# Designing a minibinder against a glyoxalase-like protein

This site poses a problem of mixed chemistry: aromatic rings and prolines lie among charged side chains, across both strands and loops. A binder must cover the nonpolar surface while accommodating polar groups that would otherwise face water. The target is a bacterial glyoxalase-like domain-containing protein, and the binder is a helical miniprotein of 68 residues.

Target sequence: MATPRVAAVSLDCADPSELGSFYAQLLAGETLWSSASSVGVRAAGVVLVAQRVTPYARPEWPGKSVVHLDLTATPDLETAITRAVRLGATLVEPQYDDRWSVLLDPAGHPFCITTLTPPE

Starting binder: DRQLRRLADRAMNEGSKGAFREFTRLAKRRGYTPDQQYAILVDVAPGASEKERKAVRWAVDYDFAFTQ

Modelled complex:
């Protein structure tokens, strides 16, 4: 019995090149395609698509959020956060826990860097 | 519960991340739901902004989802 598979997760943005480059660098990913309307990046078994929408409004943080990425704290939480910020993420305030942190990507999508990851 | 409120006070008013982690661990062991945990955290910090209240709500829910 054949079942659907997750082909990609699409993230809305104003600037696909900026967002795609961020994830390609952060996750050591491969850019699969690049156009004015979208950029696709494959990283460790997932395809992320930076999808241009017009007009684009940044999500509010803290605010309603229905989907967010959880990224491993590799090699450790502090180092991963520092690298993400250097690449263009924003470390938000406040942070309440020492096992994970919430950041915003360049398009304002919240994501977590976390030590609380599901087993593979 | 005085122990939970002391940990909550340290988490919310002293910025202690270790206190937050211990608060959630102890509260879950004692059967407190995420709603009950949130209520305690905001009760000890009446001066917390709307942003802070929403952020700690997110943190309680995130912790509960991954540390059951």
């Amino acid at each position: 019995m054949a079942t659907p598979r997750v082909a990609a997760v699409s993230l809305d943005c104003a600037d696909p090149s900026e967002l795609g480059s961020f994830y390609a660098q952060l996750l050591a990913g491969e850019t699969l395609w690049s156009s004015a309307s979208s950029v696709g990046v494959r990283a460790a078994g997932v395809v992320l698509v930076a999808q241009r929408v017009t007009p684009y409004a940044r999500p509010e943080w803290p605010g309603k959020s229905v989907v967010h990425l959880d990224l491993t704290a590799t090699p450790d939480l502090e180092t991963a956060i520092t690298r993400a910020v250097r690449l263009g993420a924003t470390l938000v305030e406040p942070q309440y826990d020492d096992r994970w942190s919430v950041l915003l990507d360049p398009a304002g999508h919240p994501f977590c860097i976390t030590t609380l990851t599901p087993p593979e | 519960d005085r122990q939970l409120r002391r940990l909550a006070d340290r988490a919310m008013n002293e910025g202690s991340k270790g206190a937050f982690r211990e608060f959630t661990r102890l509260a879950k062991r004692r059967g407190y739901t995420p709603d009950q945990q949130y209520a305690i955290l905001v009760d000890v910090a009446p001066g917390a902004s709307e942003k802070e209240r929403k952020a700690v709500r997110w943190a309680v829910d995130y912790d509960f989802a991954f540390t059951q």

All structures and binding outcomes here come from computed models of the complex, not from measurement. Each candidate carries substitutions in the binder and is compared with the baseline, the best design so far.

## Helix 4 and the target's strands

Problem: Binder Phe66, at the end of helix 4, rests against target Leu116 and Pro118. Does F66H reduce the predicted hold on the target?

Solution: No, the predicted hold becomes firmer, and F66H enters the baseline. His66 still touches Leu116 and trades Pro118 for a hydrogen bond to target Asp70. Engaging this carboxylate probably explains the gain.

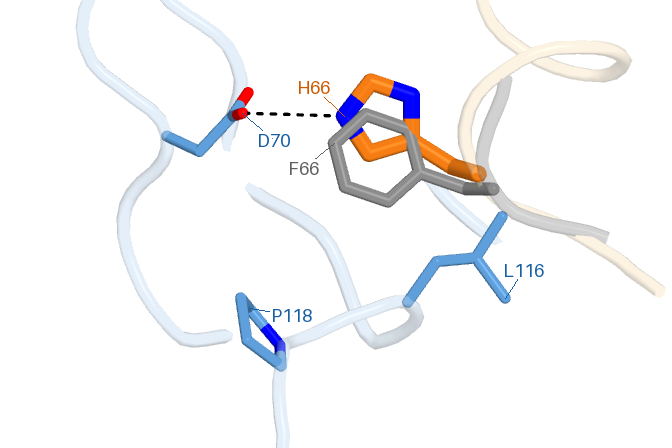
F66H, with the old side chain gray, the new one orange, and target Asp70, Leu116 and Pro118 blue. Each close-up shows one of several predicted models, with close polar atoms joined by dashes; the discussion ignores those that don't recur across predictions.

Problem: Binder Trp58 lies against target Trp61, His68, Trp100, Val102 and Cys112. Is the W58H candidate predicted to bind more tightly than the baseline?

Solution: No, predicted binding is weaker. His58 retains only Trp100. The small, polar imidazole seems unable to cover this largely hydrophobic patch.

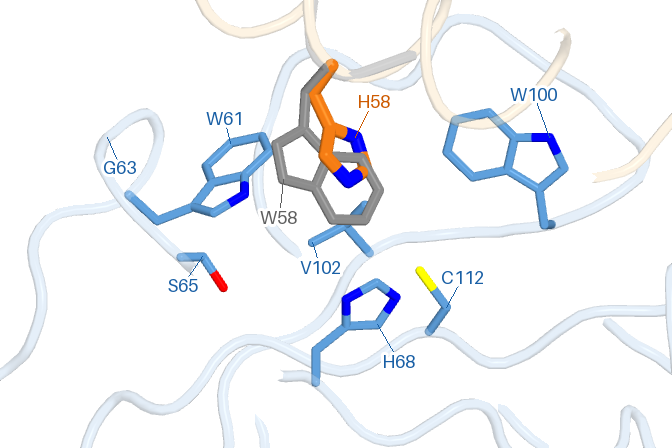
W58H among target Trp61, His68, Trp100, Val102 and Cys112.

## Helices 2 and 4 across the loops and strands

Problem: Binder Phe20, in helix 2, leans on target loop residues Tyr96 and Asp97. With F20R, would the modelled binder hold on more firmly?

Solution: No, far less firmly in the prediction. The candidate has no reliable placement, so its contacts cannot be read. A flexible, charged chain may be a poor replacement for a ring against Tyr96.

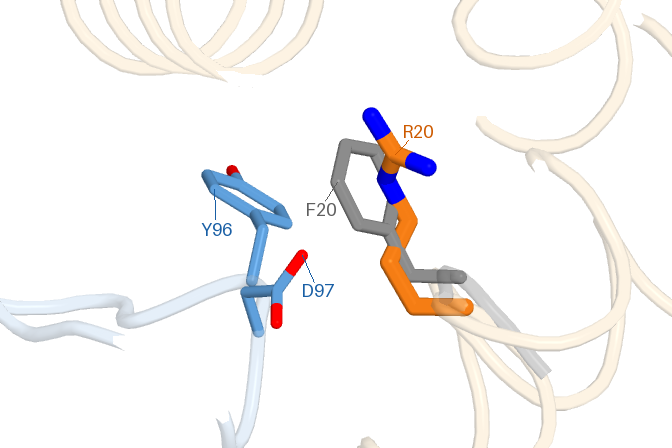
F20R beside target Tyr96 and Asp97.

Problem: Binder Ala55, in helix 4, touches target Pro94. What is the predicted effect of A55V on binding?

Solution: Negative. Val55 keeps Pro94 and also reaches target Trp61, Pro62 and Tyr96. More contact need not mean a better fit: branched valine may crowd this spot, and it suits helices less well than alanine.

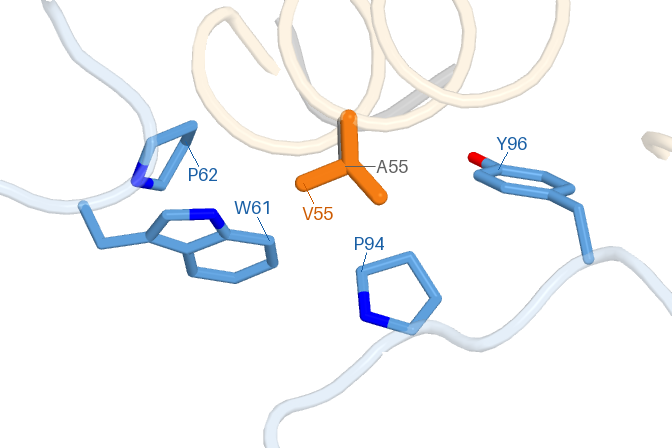
A55V with target Trp61, Pro62, Pro94 and Tyr96.

Problem: Binder Tyr62, in helix 4, contacts target His68, Asp70, Trp100 and Cys112, and hydrogen-bonds to Asp70. Is Y62M positive, negative or null for predicted affinity?

Solution: Strongly negative, most likely. Met62 keeps only Trp100 and Cys112. Binder Trp58 also loses Trp100, and binder His66 loses its bond to Asp70. Tyrosine apparently supplies both a ring and a hydroxyl while steadying its neighbours.

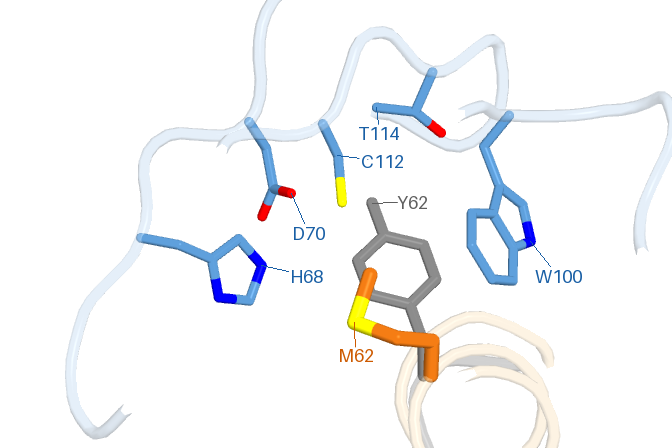
Y62M with target His68, Asp70, Trp100 and Cys112.

Problem: Binder Phe20 sits against target Tyr96 and Asp97. Is F20L bad news for predicted binding?

Solution: Yes, predicted binding suffers badly. Leu20 touches only Tyr96, while binder Met12 and Arg21 lose their packing against target Tyr96 and Asp98, respectively. New contacts from binder Lys51 and Ala55 do not compensate, suggesting that hydrophobicity alone cannot replace the ring.

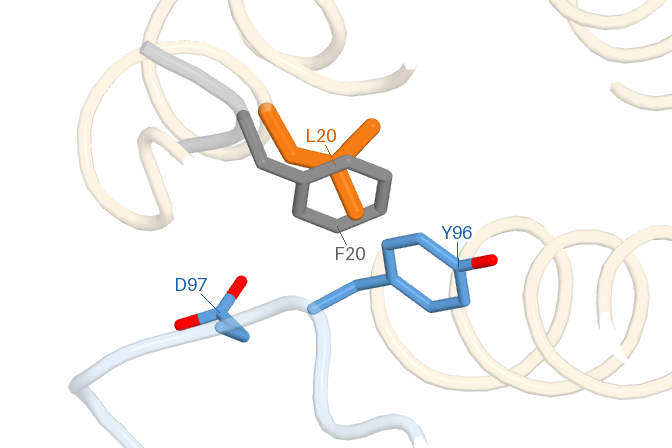
F20L next to target Tyr96 and Asp97.

Problem: Binder Lys54, in helix 4, lies along target Pro62. Does K54E loosen the predicted hold?

Solution: Yes, the predicted hold is greatly reduced. Glu54 still touches Pro62, so the contacts do not explain the loss. One possibility is repulsion from nearby target Glu60.

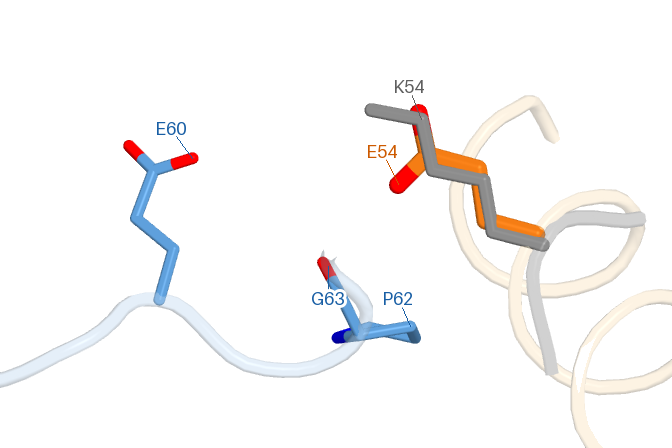
K54E near target Glu60, Pro62 and Gly63.

Problem: Binder Phe20 meets target Tyr96 and Asp97, and binder Ala55 meets target Pro94. Is a candidate with F20N and A55F expected to bind more tightly than the baseline?

Solution: No, it is expected to bind more weakly. Asn20 touches Tyr96 and hydrogen-bonds to its backbone and to Asp97. Phe55 reaches target Trp61, Pro62, Val92, Tyr96 and Val102. However, Tyr96 loses binder Met12 and its backbone hydrogen bond with binder Glu52, and binder Trp58 loses target His68. The new contacts may displace better ones, though neither substitution can be blamed alone.

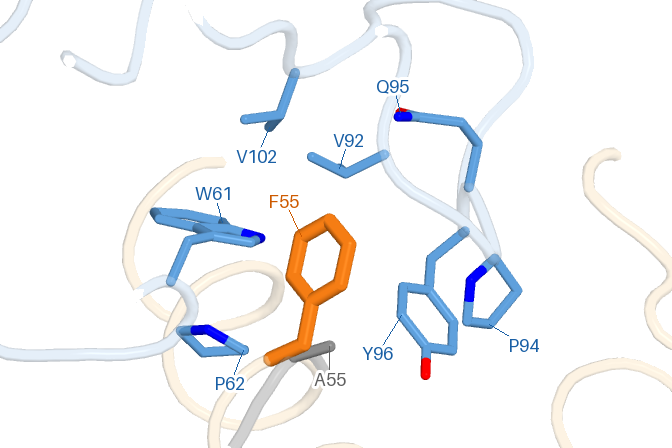
A55F among target Trp61, Pro62, Val92, Pro94, Tyr96 and Val102.

Problem: In helix 4, binder Ala59 touches target Tyr96 and Trp100, while binder Asp63 forms a salt bridge with target Arg99 close to the like-charged target Asp97. With A59I and D63F, would the modelled hold be firmer?

Solution: No, the modelled hold is far weaker, and no dependable binding arrangement emerges. The added bulk may keep the helix from seating, but either substitution could be responsible.

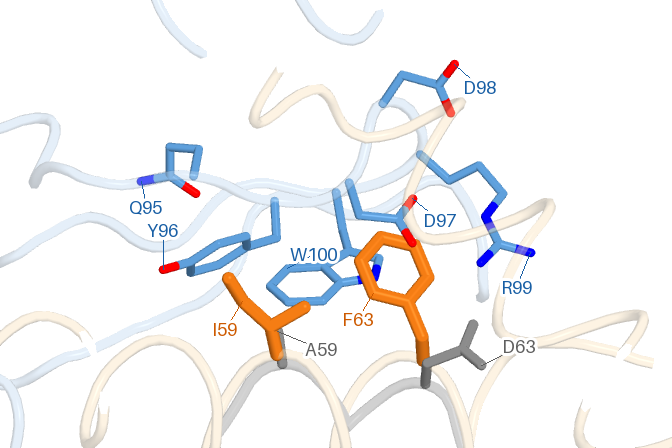
A59I and D63F, drawn in the baseline's pose, with target Tyr96, Asp97, Arg99 and Trp100.

## The end of helix 4

Problem: Binder His66 hydrogen-bonds to target Asp70 and touches target Leu116. How does H66R affect predicted binding?

Solution: Neutral, so His66 stays. Arg66 forms a salt bridge with Asp70 and keeps Leu116, while binder Arg21 stops packing against target Asp98. A full charge seems to offer no net advantage here.

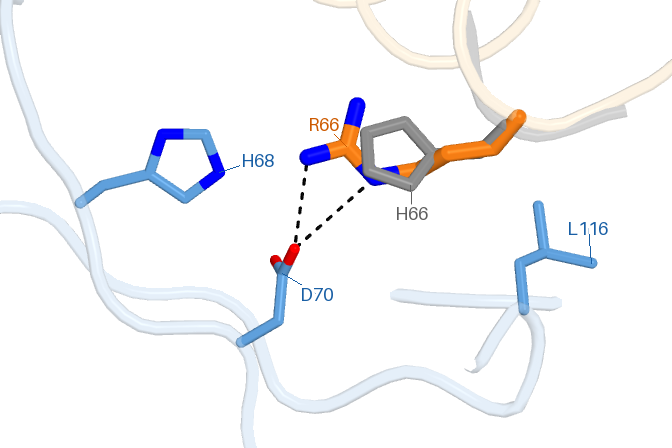
H66R with target His68, Asp70 and Leu116.

Problem: H66W replaces the same binder histidine beside target Asp70 and Leu116. Does it rate as positive, negative or null for predicted affinity?

Solution: Null, most likely, and the baseline stands. Trp66 lacks the hydrogen bond but lies against target Asp70, Leu116, Thr117 and Pro118, and the same Arg21 packing is lost. Histidine, arginine and tryptophan all reach Asp70, which may distinguish them from phenylalanine.

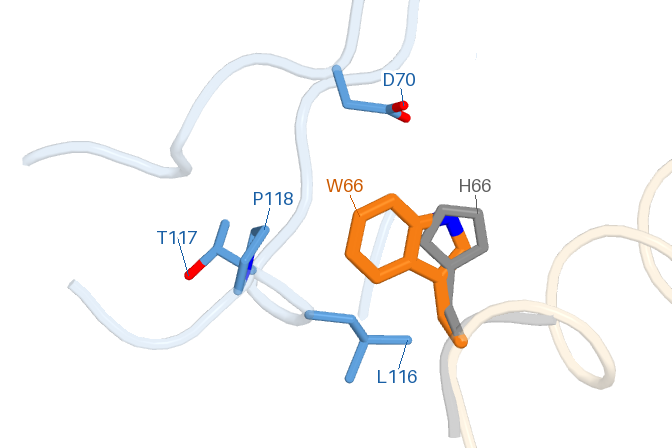
H66W with target Asp70, Leu116, Thr117 and Pro118.

## Around target Tyr96 and Pro62

Problem: The ring of binder Phe20 covers target Tyr96 and Asp97. Is F20M bad news for modelled binding?

Solution: Yes, modelled binding suffers. Met20 keeps only Tyr96. Binder Ala55 gains target Trp61, but binder Arg21 no longer rests against target Asp98. A flexible chain probably cannot reproduce the ring's flat face.

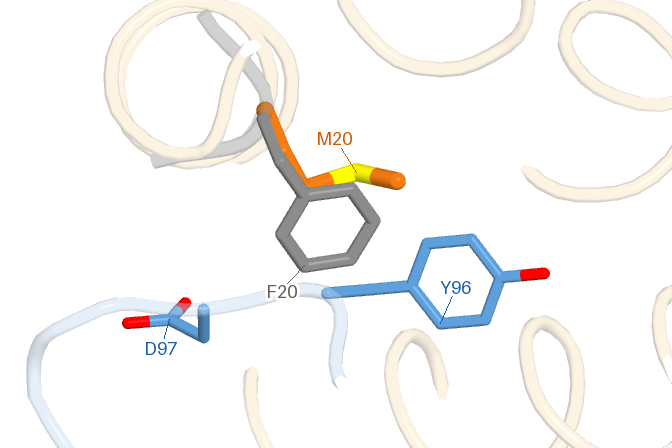
F20M alongside target Tyr96 and Asp97.

Problem: F20I places a branched side chain where binder Phe20 meets target Tyr96 and Asp97. Does it reduce the predicted hold?

Solution: Yes, the predicted hold drops sharply. Ile20 keeps both partners, binder Lys51 gains a hydrogen bond to the backbone of target Glu93, and the Arg21 packing is again lost. These changes hardly explain so large a drop, and shape may be what matters.

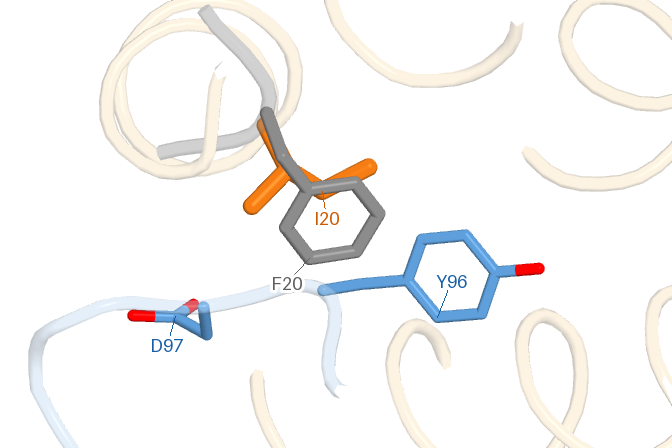
F20I near target Tyr96 and Asp97.

Problem: Binder Phe20 touches target Tyr96 and Asp97, and binder Ala59 touches target Tyr96 and Trp100. Do F20Y and A59V together give tighter computed binding than the baseline?

Solution: No, computed binding is much weaker. Both positions keep their partners, but binder Ala55 shifts from target Pro94 to Pro62. Binder Glu52 and His66 lose their hydrogen bonds to target Tyr96 and Asp70, respectively. Extra bulk at either position may displace helix 4.

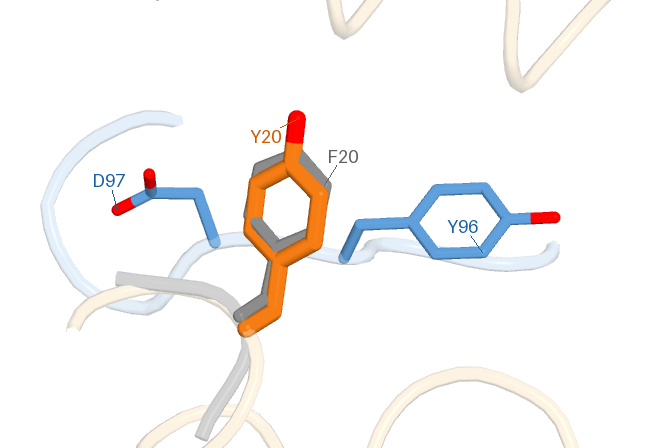
F20Y with target Tyr96 and Asp97.

Problem: In helix 4, binder Lys54 contacts target Pro62, and binder Val56 contacts target Tyr96. With K54R and V56R, would the binder be expected to hold on more firmly?

Solution: No, about as firmly as before in the model, so neither is kept. Both arginines preserve the packing and add hydrogen bonds, Arg54 to the Pro62 backbone and Arg56 to Tyr96. The cost of ordering and desolvating long side chains may cancel the benefit.

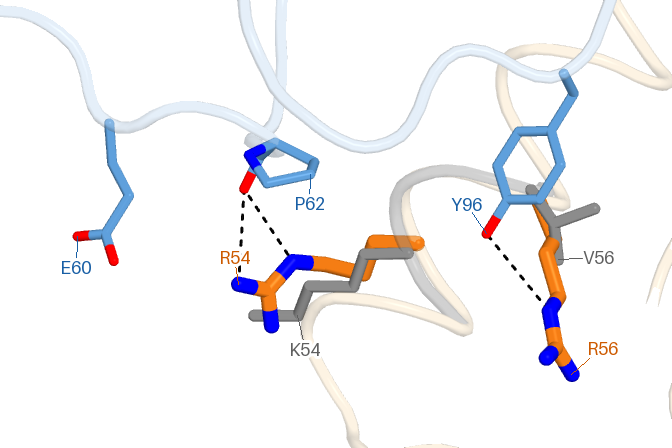
K54R and V56R with target Glu60, Pro62 and Tyr96.

## Around target Trp100 and Asp97

Problem: Binder Glu14, in helix 1, has no lasting target contact, while binder Trp58 meets target Trp61, His68, Trp100, Val102 and Cys112. What is the predicted effect of E14G with W58F?

Solution: Positive, and both join the baseline. Phe58 keeps every partner except Trp61, Gly14 makes no steady contact, and binder Arg21 loses its packing against target Asp98. A compact nonpolar ring may fit well, or removing a negative charge may suit this acidic site. Their contributions cannot be separated.

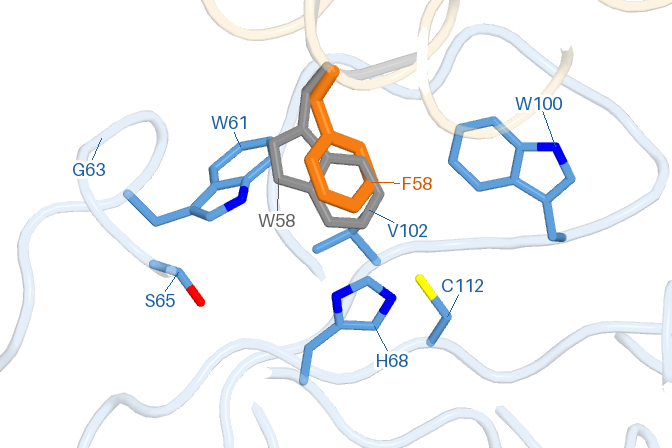
W58F among target Trp61, His68, Trp100, Val102 and Cys112.

Problem: Binder Asp63 pairs with target Arg99 near target Asp97, while binder Ala65, also in helix 4, has no stable target contact. Is D63I with A65D positive, negative or null for predicted affinity?

Solution: Negative, most likely. Ile63 presses against target Asp97 and Trp100, and Asp65 finds no steady partner. Binder Thr24 and Tyr62 gain hydrogen bonds to target Arg99 and Thr114, respectively, but Tyr62 loses target His68. Covering a carboxylate with isoleucine may be costly, although Asp65 could also contribute.

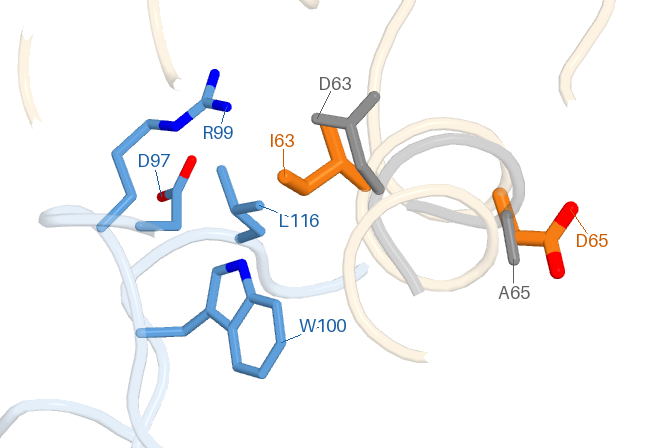
D63I and A65D with target Asp97, Arg99, Trp100 and Leu116.

Problem: Binder Asp63 still forms its salt bridge with target Arg99, close to target Asp97. Is D63S bad news for predicted binding?

Solution: No, good news: predicted binding rises, and D63S joins the baseline. Ser63 hydrogen-bonds to target Asp97 and Trp100. Binder Thr24 now bonds to Arg99, and binder Arg21 again rests against target Asp98. Replacing repulsion with hydrogen bonds probably outweighs the lost salt bridge.

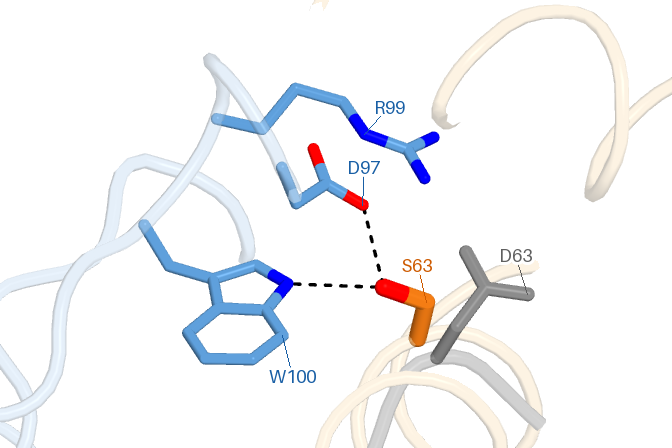
D63S with target Asp97, Arg99 and Trp100.

Problem: Binder Lys17, in helix 2, runs along target Gln95 through Asp98, and binder Ser63 bonds to target Asp97 and Trp100. Do K17Y and S63R reduce the predicted hold?

Solution: Yes, the predicted hold falls steeply, and the binder's position becomes uncertain. Larger side chains may crowd this loop, but there are no trustworthy contacts to implicate either substitution.

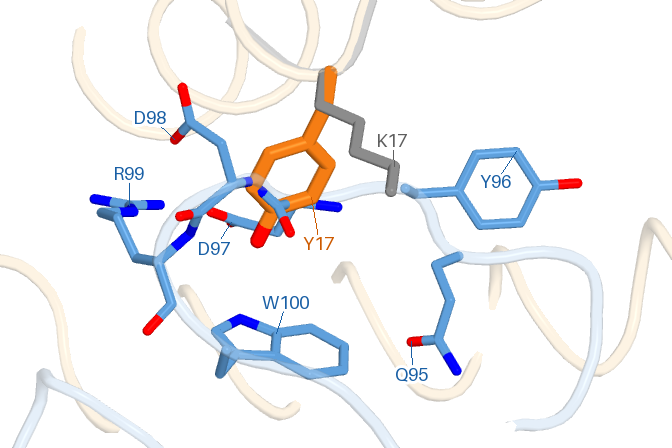
K17Y, drawn in the baseline's pose, with target Gln95 through Trp100.

## The whole interface

The best design carries E14G, W58F, D63S and F66H. It is predicted to bind far better than the starting binder, with a confidently modelled interface.

Final binder: DRQLRRLADRAMNGGSKGAFREFTRLAKRRGYTPDQQYAILVDVAPGASEKERKAVRFAVDYSFAHTQ

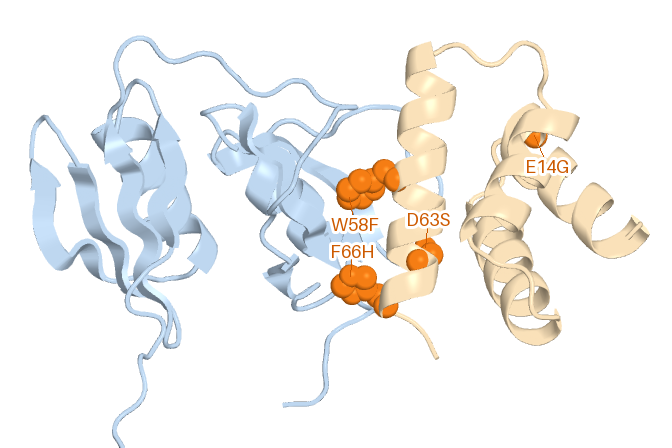
The final complex, with the target pale blue, the binder pale orange and the substituted side chains as orange spheres.

Over the target's strands, the predictions favor aromatic binder residues: Phe58 on the patch around target Trp100, and Tyr62 with its hydroxyl on target Asp70. At binder position 66, histidine, arginine and tryptophan serve about equally, although the final model retains only His66's contact with target Leu116.

Along the target's loops, the predictions favor binder Phe20 against target Tyr96, a small, neutral hydrogen-bonding residue at binder position 63, and a positive side chain at 54. Alanine is preferred at 55 and probably at 59, which changes only in paired substitutions. They disfavor nonaromatic residues at binder positions 20 and 62, histidine at 58, a negative charge at 54 and, more tentatively, added bulk at 55, 59 and 63, even where it creates new contacts.